# A nanobody against the flagellar protein FliL

The target is FliL, a flagellar protein from Acetobacteraceae. Its binding site combines helices, strands and a short loop.

Target sequence: MPKPQSRRALLGGLAGAMMLTAPALAAEAAKKEYEFLALGDFTVNLPAAGRRMSYVVVSVTLETRSAEIQGFKDVSPLLRQAVLRKLMSMSERNELRAGQTDPAMLRDSLYDSLAQVREEGLRDVVITRLLHS

Starting nanobody sequence: QVQLVESGGGVVQPGRSLRLSCAASGFYFSLNAMGWYRQAPGKQRELVASIRNDGSSTNYADSVKGRFTISRDNSKNTMYLQMNSLKPEDTAVYYCAKIRFRKYDPNPYWGQGTQVTVSS

Backbone model:
């Protein structure tokens, strides 16, 4: 069966990492369809609730088309700035408090902010850690 | 937010040419892929042409290859569609689009559209 024309990770990219064998995955050695780029950790203070001061740490990773990953690396400062601005805005609206943070809404909001910078080749945004203090 | 404003549509006779323009704002135009879509009455909206952020690669629907040319001017945040040798079947509303690569909701952001009518 011919492969679909979509540029998805054909050879068990992300989903198959632990089950992969060297020969079946050698096609990926030639060229993976999608790759991950860690943008890093973002620490944002939460507005005071009474006398308690708190913060949240969000770890953000991009899933990009392999052919486009260098384009994202080249503008990493703009991408990190967009993430930080969005997170600060969400914090001010009390959207990042423990028990009140919808992970899908956070992912979608971050995607939209990152897409305003560079969307070409941006398949997904992955929140790899969400830690409330 | 993303704003896309098309212009340049009109009524023309078969065999004539039109050039569509799309003014873009609310995002980093030079870092994003763009495209033209069209929707004829009673039909689904379809991709006509797409162009990479730096203009290095283009793609065309088979029905327009050789007649239409997509281009962009990143210094003006503007994309163009040169439409030559127009045919009645090219009659449609043409939409400027910011192409999404998103896994979950890949539908483009759309402009308001501009009407192109090719008729005798």
């Amino acid at each position: 069966m011919p492969k679909p024309q979509s540029r998805r990770a054909l050879l068990g990219g992300l989903a198959g990492a632990m089950m992969l064998t060297a020969p079946a995955l050698a096609a990926e050695a030639a060229k993976k369809e999608y790759e991950f780029l860690a943008l890093g950790d973002f620490t944002v203070n939460l507005p005071a609730a009474g006398r308690r001061m708190s913060y949240v740490v969000v770890s953000v990773t991009l899933e990009t088309r392999s052919a486009e990953i260098q384009g994202f690396k080249d503008v990493s400062p703009l991408l990190r700035q967009a993430v930080l601005r969005k997170l600060m805005s969400m914090s001010e609206r009390n959207e990042l408090r423990a028990g009140q943070t919808d992970p899908a809404m956070l992912r979608d909001s971050l995607y939209d902010s990152l897409a305003q910078v560079r969307e070409e080749g941006l398949r997904d945004v992955v929140i790899t850690r969400l830690l409330h203090s | 937010q993303v704003q896309l404003v098309e212009s340049g549509g009109g009524v023309v006779q078969p065999g004539r040419s039109l050039r569509l323009s799309c003014a873009a704002s609310g995002f980093y135009f030079s870092l994003n892929a763009m495209g033209w879509y069209r929707q004829a009455p009673g039909k689904q909206r379809e991709l006509v042409a797409s162009i990479r952020n730096d203009g290095s690669s283009t793609n065309y629907a088979d029905s327009v290859k050789g007649r239409f040319t997509i281009s962009r001017d990143n210094s003006k945040n503007t994309m163009y569609l040169q439409m030559n040798s127009l045919k009645p079947e090219d009659t449609a509303v043409y939409y400027c689009a910011k192409i999404r690569f998103r896994k979950y909701d890949p539908n483009p952001y759309w402009g308001q559209g501009t009407q192109v009518t090719v008729s005798s």

The target's loop runs from Arg118 to Leu122 and carries the acidic Glu119 and Glu120. Nearby helices present Val75, Leu78, Tyr111 and Val117, and a strand supplies Arg123 and Asp124. Numbering is sequential along each chain and follows no antibody scheme.

All structures and outcomes here are computed predictions, plausible but untested by experiment. Each design adds mutations to the template, meaning the best nanobody so far.

## The CDR1 and CDR2 side

Q: Do isoleucine in place of Tyr28 and lysine in place of Arg52 strengthen or weaken the complex?

A: They are predicted to strengthen it greatly, and this design becomes the template. Ile28 keeps the backbone hydrogen bond to target Gln116 and the contact with Val117, but loses Leu78. Lys52 retains salt bridges to target Glu68 and Glu120 while no longer lying against Glu120. These contacts do not explain the gain.

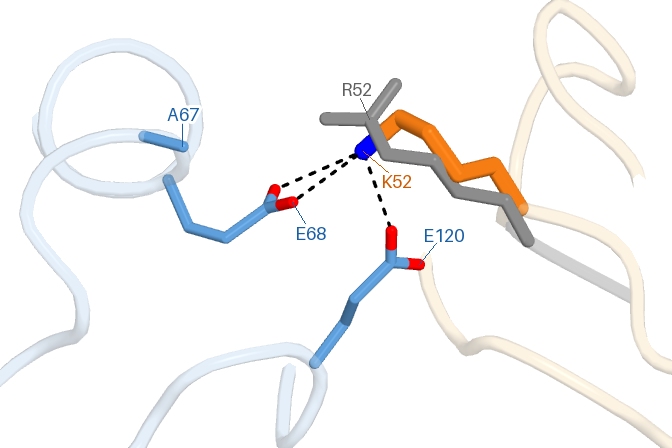
Lysine (orange) in place of Arg52 (gray), with target Ala67, Glu68 and Glu120 in blue. The close-ups each come from a single predicted structure, whose polar contacts are dashed; some don't hold up in repeat predictions, and the text doesn't count them.

Q: What happens to binding when the nanobody carries tyrosine in place of Leu31 and leucine in place of Ile99?

A: Predicted binding deteriorates sharply, so the template stays. Leu31 rests against target Val117 and Arg118, while Ile99 only grazes Glu119. The mutant cannot be placed reliably, leaving the cause open.

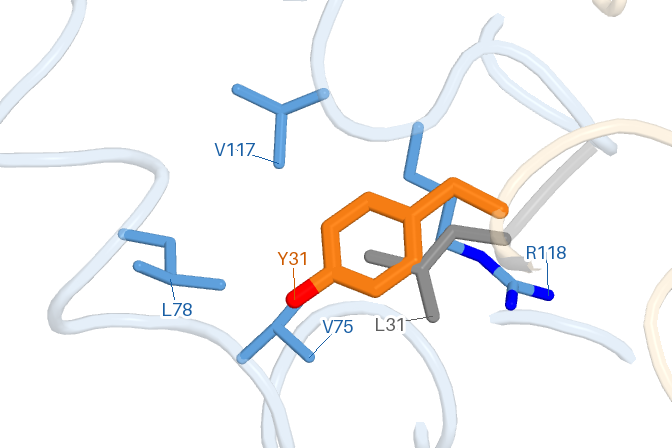
Tyrosine in place of Leu31, overlaid on the template's pose near target Val75, Leu78, Val117 and Arg118.

## CDR3 and its neighbours in CDR1

Q: Give me a call on glycine in place of Lys98 with histidine in place of Tyr104: keep, cut, or indifferent?

A: Cut; modelled binding is far worse. In the template, Lys98 pairs with target Glu119 and Tyr104 leans on Arg107. No dependable structure emerges, but glycine cannot supply that salt bridge, which may contribute.

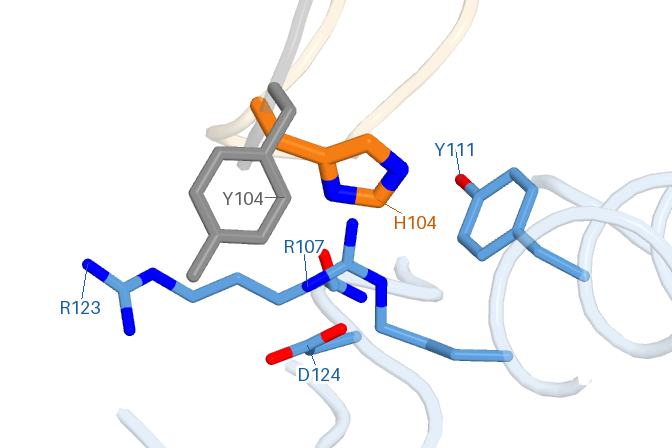
Histidine in place of Tyr104, overlaid on the template's pose near target Arg107, Tyr111, Arg123 and Asp124.

Q: What do phenylalanine in place of Leu31 and glutamate in place of Lys103 do to affinity?

A: They lower predicted affinity steeply and are dropped. The nanobody docks differently: residue 31 leaves target Val117 and Arg118 for the target's Pro103, Ile127 and Leu130. Binder residue 103 loses its backbone hydrogen bond to target Arg123 and finds no stable partner. Either mutation could drive the move.

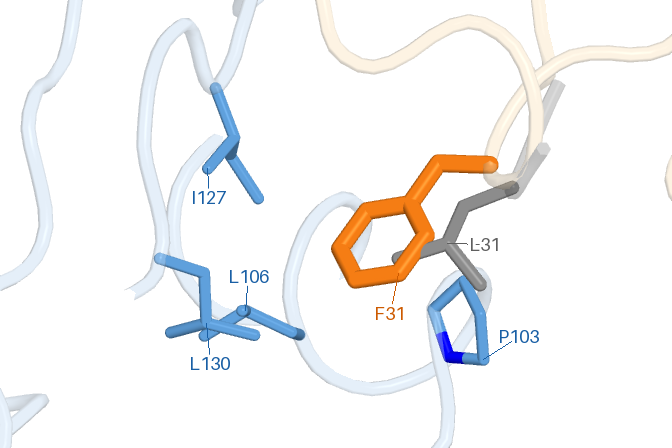
Phenylalanine in place of Leu31, with the template overlaid on this design's pose near target Pro103, Ile127 and Leu130.

Q: Is the complex stronger or weaker with tyrosine in place of Ala33 and aspartate in place of Tyr104?

A: Much weaker, by prediction, so neither is kept. Ala33 sits against target Glu120 and bonds to it through the backbone, while Tyr104 contacts Arg107. Losing the ring at 104 may matter, but the mutant's placement is too uncertain to tell.

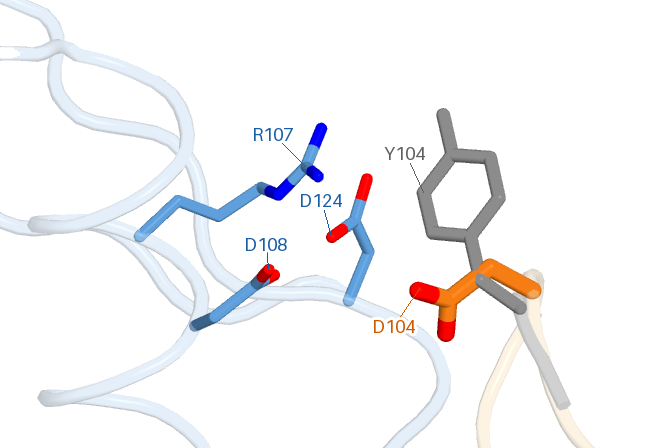
Aspartate in place of Tyr104, overlaid on the template's pose near target Arg107, Asp108 and Asp124.

Q: How does binding respond to arginine in place of Ala33 and serine in place of Lys103?

A: It is expected to stay about level, and the template stands. Arg33 gains a salt bridge to target Glu120, but Lys52 loses its own, and the backbone bonds from binder residues 33 and 53 to that glutamate disappear. Ser103 preserves the backbone pairing with target Arg123, and CDR3 adds contacts with Glu119 and Asp112. Gains and losses plausibly cancel.

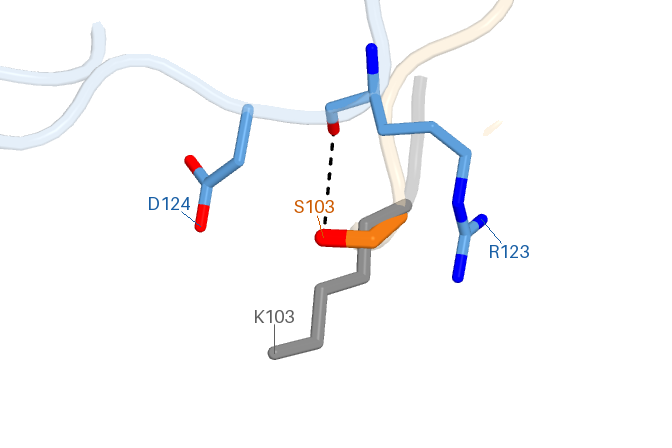
Serine in place of Lys103, beside target Arg123 and Asp124.

Q: Keep, cut, or indifferent: threonine in place of Ile28 with lysine in place of Arg102?

A: Indifferent; computed binding is about flat, and the template is unchanged. Thr28 still touches target Val117 and adds a hydrogen bond to the Gln116 backbone. Lys102 keeps arginine's links to target Asp108 and Tyr111 and also pairs with Asp112. The extra polar contacts bring no evident benefit.

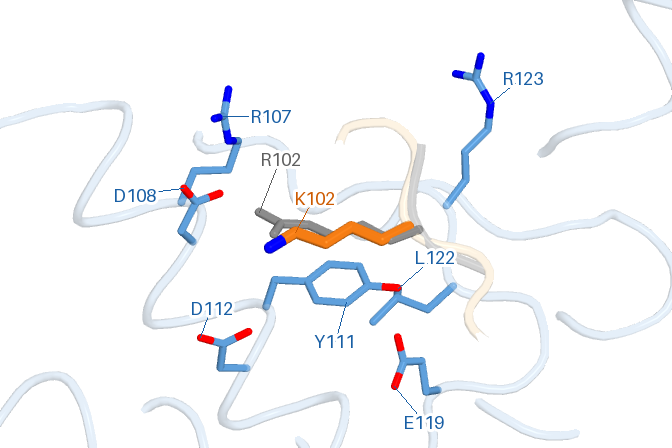
Lysine in place of Arg102, among target Arg107, Asp108, Tyr111 and Asp112.

Q: Tell me what serine in place of Lys98 and glycine in place of Arg100 do to affinity.

A: They lower it greatly in the prediction and are discarded. Both original side chains form salt bridges with target Glu119. The mutant has no trustworthy docking, which fits the idea that this acid needs positive partners.

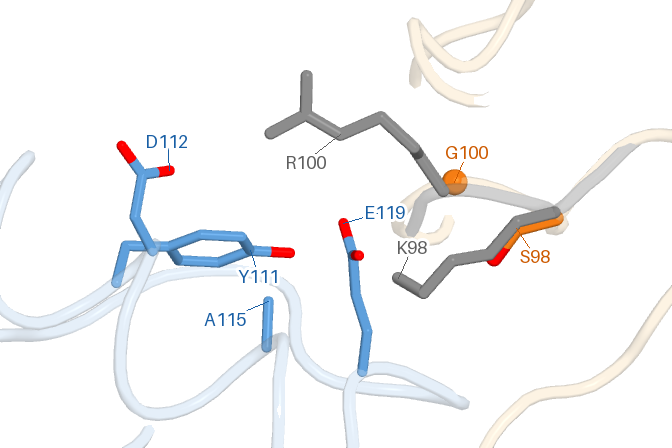
Serine in place of Lys98 and glycine in place of Arg100, overlaid on the template's pose near target Asp112, Ala115 and Glu119.

## The target's helices and strand

Q: Do aspartate in place of Gly26 and leucine in place of Ile28 strengthen or weaken the complex?

A: They weaken the modelled complex severely, so the template stays. Gly26 only brushes target Gln116, while Ile28 bonds to its backbone and touches Val117. The mutant has no reliable placement. Glycine may permit a loop shape that aspartate resists, but that is conjecture.

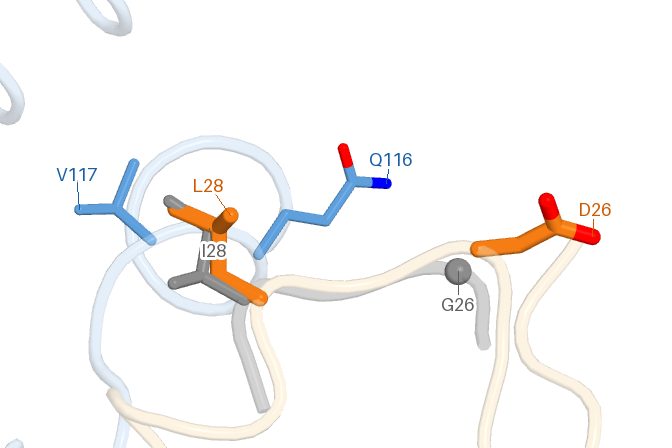
Aspartate in place of Gly26 and leucine in place of Ile28, overlaid on the template's pose near target Gln116 and Val117.

Q: What happens to binding with tyrosine in place of Leu31 and asparagine in place of Arg102?

A: Predicted binding improves, making this the template. Tyr31 trades target Val117 for Val75 and keeps Arg118. Asn102 holds on to target Tyr111, giving up the Asp108 salt bridge but removing a positive charge near Arg107. Binder Lys103 and Tyr104 now engage target Asp124. Reduced repulsion may help, though neither mutation is tested alone. Since Tyr31 is acceptable here, suspicion for its earlier setback shifts toward Leu99.

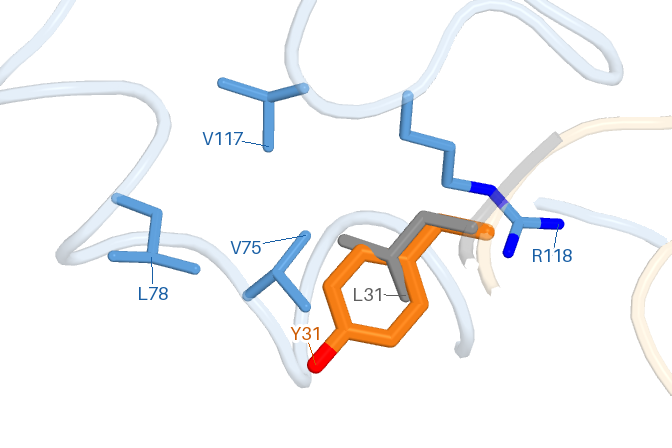
Tyrosine in place of Leu31, beside target Val75, Leu78, Val117 and Arg118.

Q: What is the call on asparagine in place of Lys103 with proline in place of Tyr104?

A: Cut; expected binding worsens greatly. The original pair holds target Arg107, Arg123 and Asp124, whereas the new pair makes no lasting contact and the nanobody sits differently. Proline may distort the backbone that pairs with Arg123.

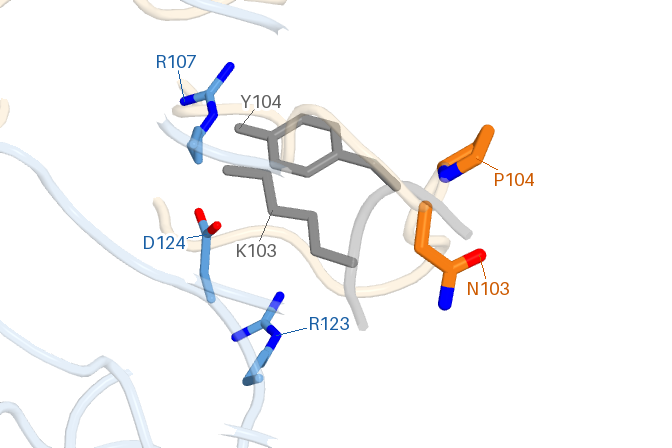
Asparagine in place of Lys103 and proline in place of Tyr104, with target Arg107, Arg123 and Asp124.

Q: What do tyrosine in place of Ile28 and glycine in place of Asn53 do to affinity?

A: They raise predicted affinity, and both enter the template. Tyr28 reaches target Leu78 as well as Val117, covering more hydrophobic surface. Gly53 sheds asparagine's packing against target Glu120 but keeps the backbone hydrogen bond, and Lys52 is no longer close to the target's positive Arg118. Either mutation could be responsible.

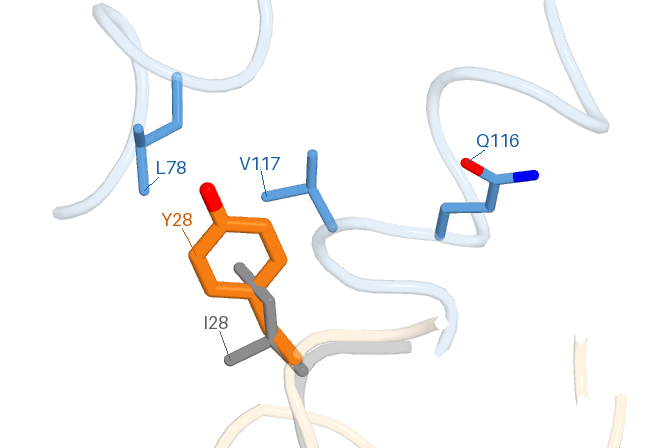
Tyrosine in place of Ile28, beside target Leu78, Gln116 and Val117.

## The acidic loop and its flanks

Q: Do alanine in place of Gly53 and leucine in place of Ile99 strengthen or weaken the complex?

A: They are computed to weaken it greatly and are dropped. Ala53 keeps the backbone bond to target Glu120, and Leu99, like isoleucine, scarcely meets Glu119, so the contacts offer no explanation. Leu99 has now appeared in two large losses, though never alone.

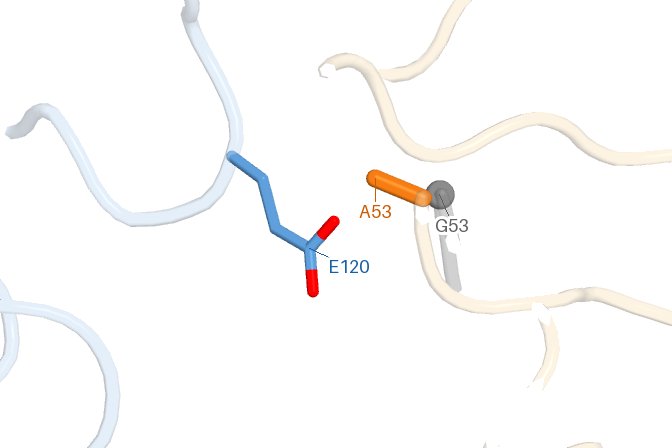
Alanine in place of Gly53, beside target Glu120.

Q: What happens to binding when the nanobody carries threonine in place of Tyr28 and arginine in place of Asn102?

A: Modelled binding deteriorates sharply, and the template stands. Thr28 cannot reach target Leu78. Arg102 regains the salt bridge to target Asp108 but again approaches Arg107, while Tyr104 lets go of Asp124. This suggests that arginine's salt bridge comes at a cost nearby.

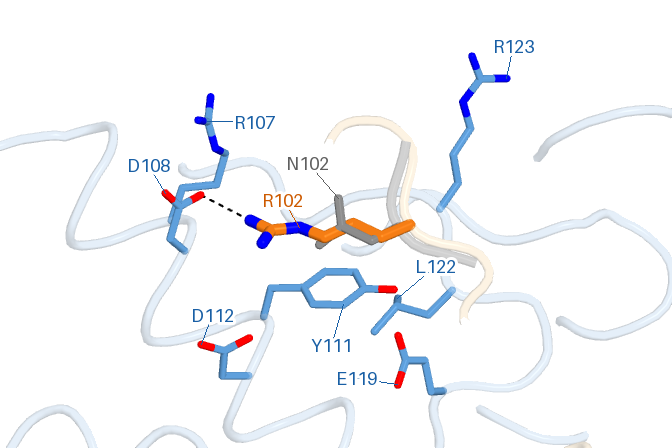
Arginine in place of Asn102, among target Arg107, Asp108, Tyr111 and Asp112.

Q: Keep, cut, or indifferent: tryptophan in place of Tyr31 with glutamine in place of Lys103?

A: Cut; predicted binding is far worse. Trp31 adds contacts with target Leu78 and Val117, but Gln103 loses the backbone bond to Arg123 and the salt bridge to Asp124. Binder Ala33 also loses its hydrogen bond to target Glu120. The added hydrophobic contact apparently cannot compensate.

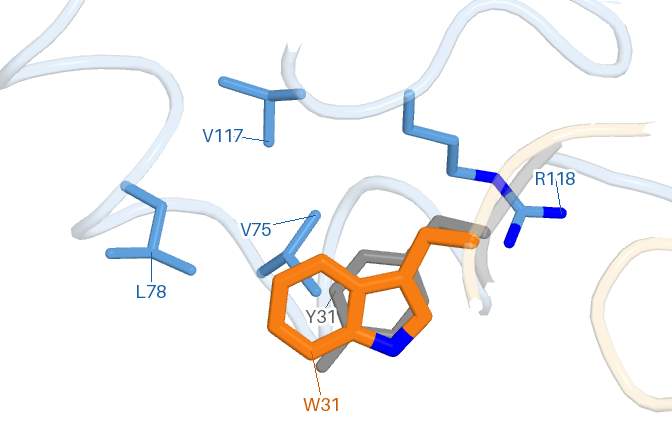
Tryptophan in place of Tyr31, beside target Val75, Leu78, Val117 and Arg118.

Q: Tell me what methionine in place of Tyr28 and tryptophan in place of Tyr31 do to affinity.

A: They lower expected affinity, so the template stays. Met28 retains target Leu78, Gln116 and Val117, and Trp31 retains Val75 and Arg118. With the same partners, the loss has no clear cause; the tyrosines may simply fit better.

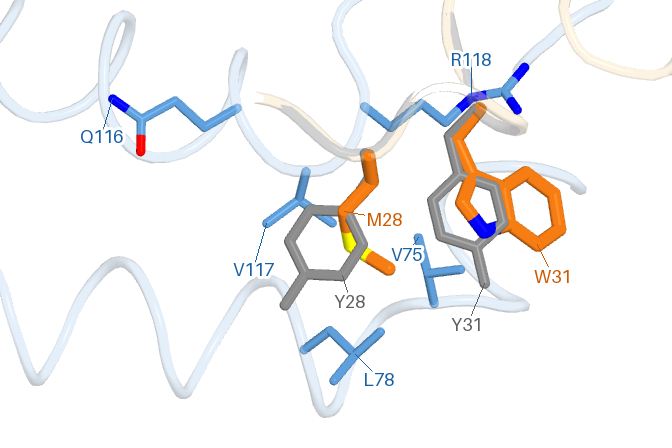
Methionine in place of Tyr28 and tryptophan in place of Tyr31, with the template overlaid on this design's pose near target Val75, Leu78 and Val117.

## The whole interface

The best design is the template that gains Tyr28 and Gly53, and it is predicted to bind far better than the start. It has tyrosine in place of Leu31, lysine in place of Arg52, glycine in place of Asn53 and asparagine in place of Arg102, while Tyr28 matches the start.

Final nanobody sequence: QVQLVESGGGVVQPGRSLRLSCAASGFYFSYNAMGWYRQAPGKQRELVASIKGDGSSTNYADSVKGRFTISRDNSKNTMYLQMNSLKPEDTAVYYCAKIRFNKYDPNPYWGQGTQVTVSS

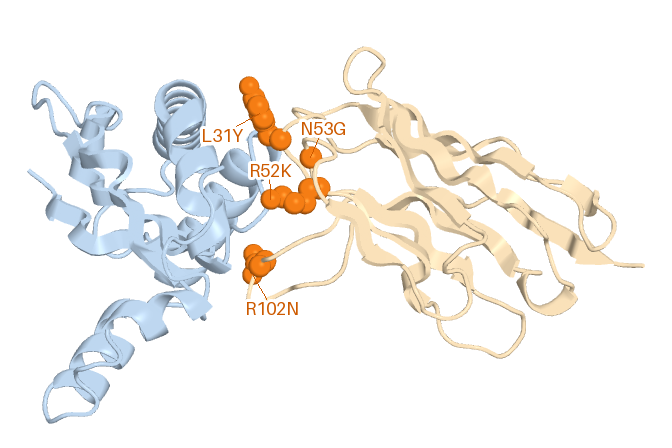
The final complex, with the target pale blue, the nanobody pale orange and side chains that differ from the start as orange spheres.

The predictions favor positive side chains around the target's acidic loop: binder Lys98 and Arg100 for Glu119, and Lys52 for Glu120 and nearby Glu68. The binder's small Ala33 and Gly53 offer backbone bonds to Glu120, with Asn32 and Phe101 also holding the loop.

On the helices, they favor tyrosines at binder positions 28 and 31 against target Val75, Leu78 and Val117, and a neutral Asn102 against Tyr111. At the strand, binder residue 103 should keep its backbone pairing with target Arg123, as lysine and serine do, while Tyr104 spans Arg107 and Asp124.

They disfavor stripping the charges from binder positions 98 and 100, replacing Tyr104, or putting glutamate, asparagine or glutamine at 103. Asp26, Leu99 and phenylalanine or tryptophan at 31 also appear only in poorer designs. Because every mutation comes with a partner, these single-position preferences remain inferences.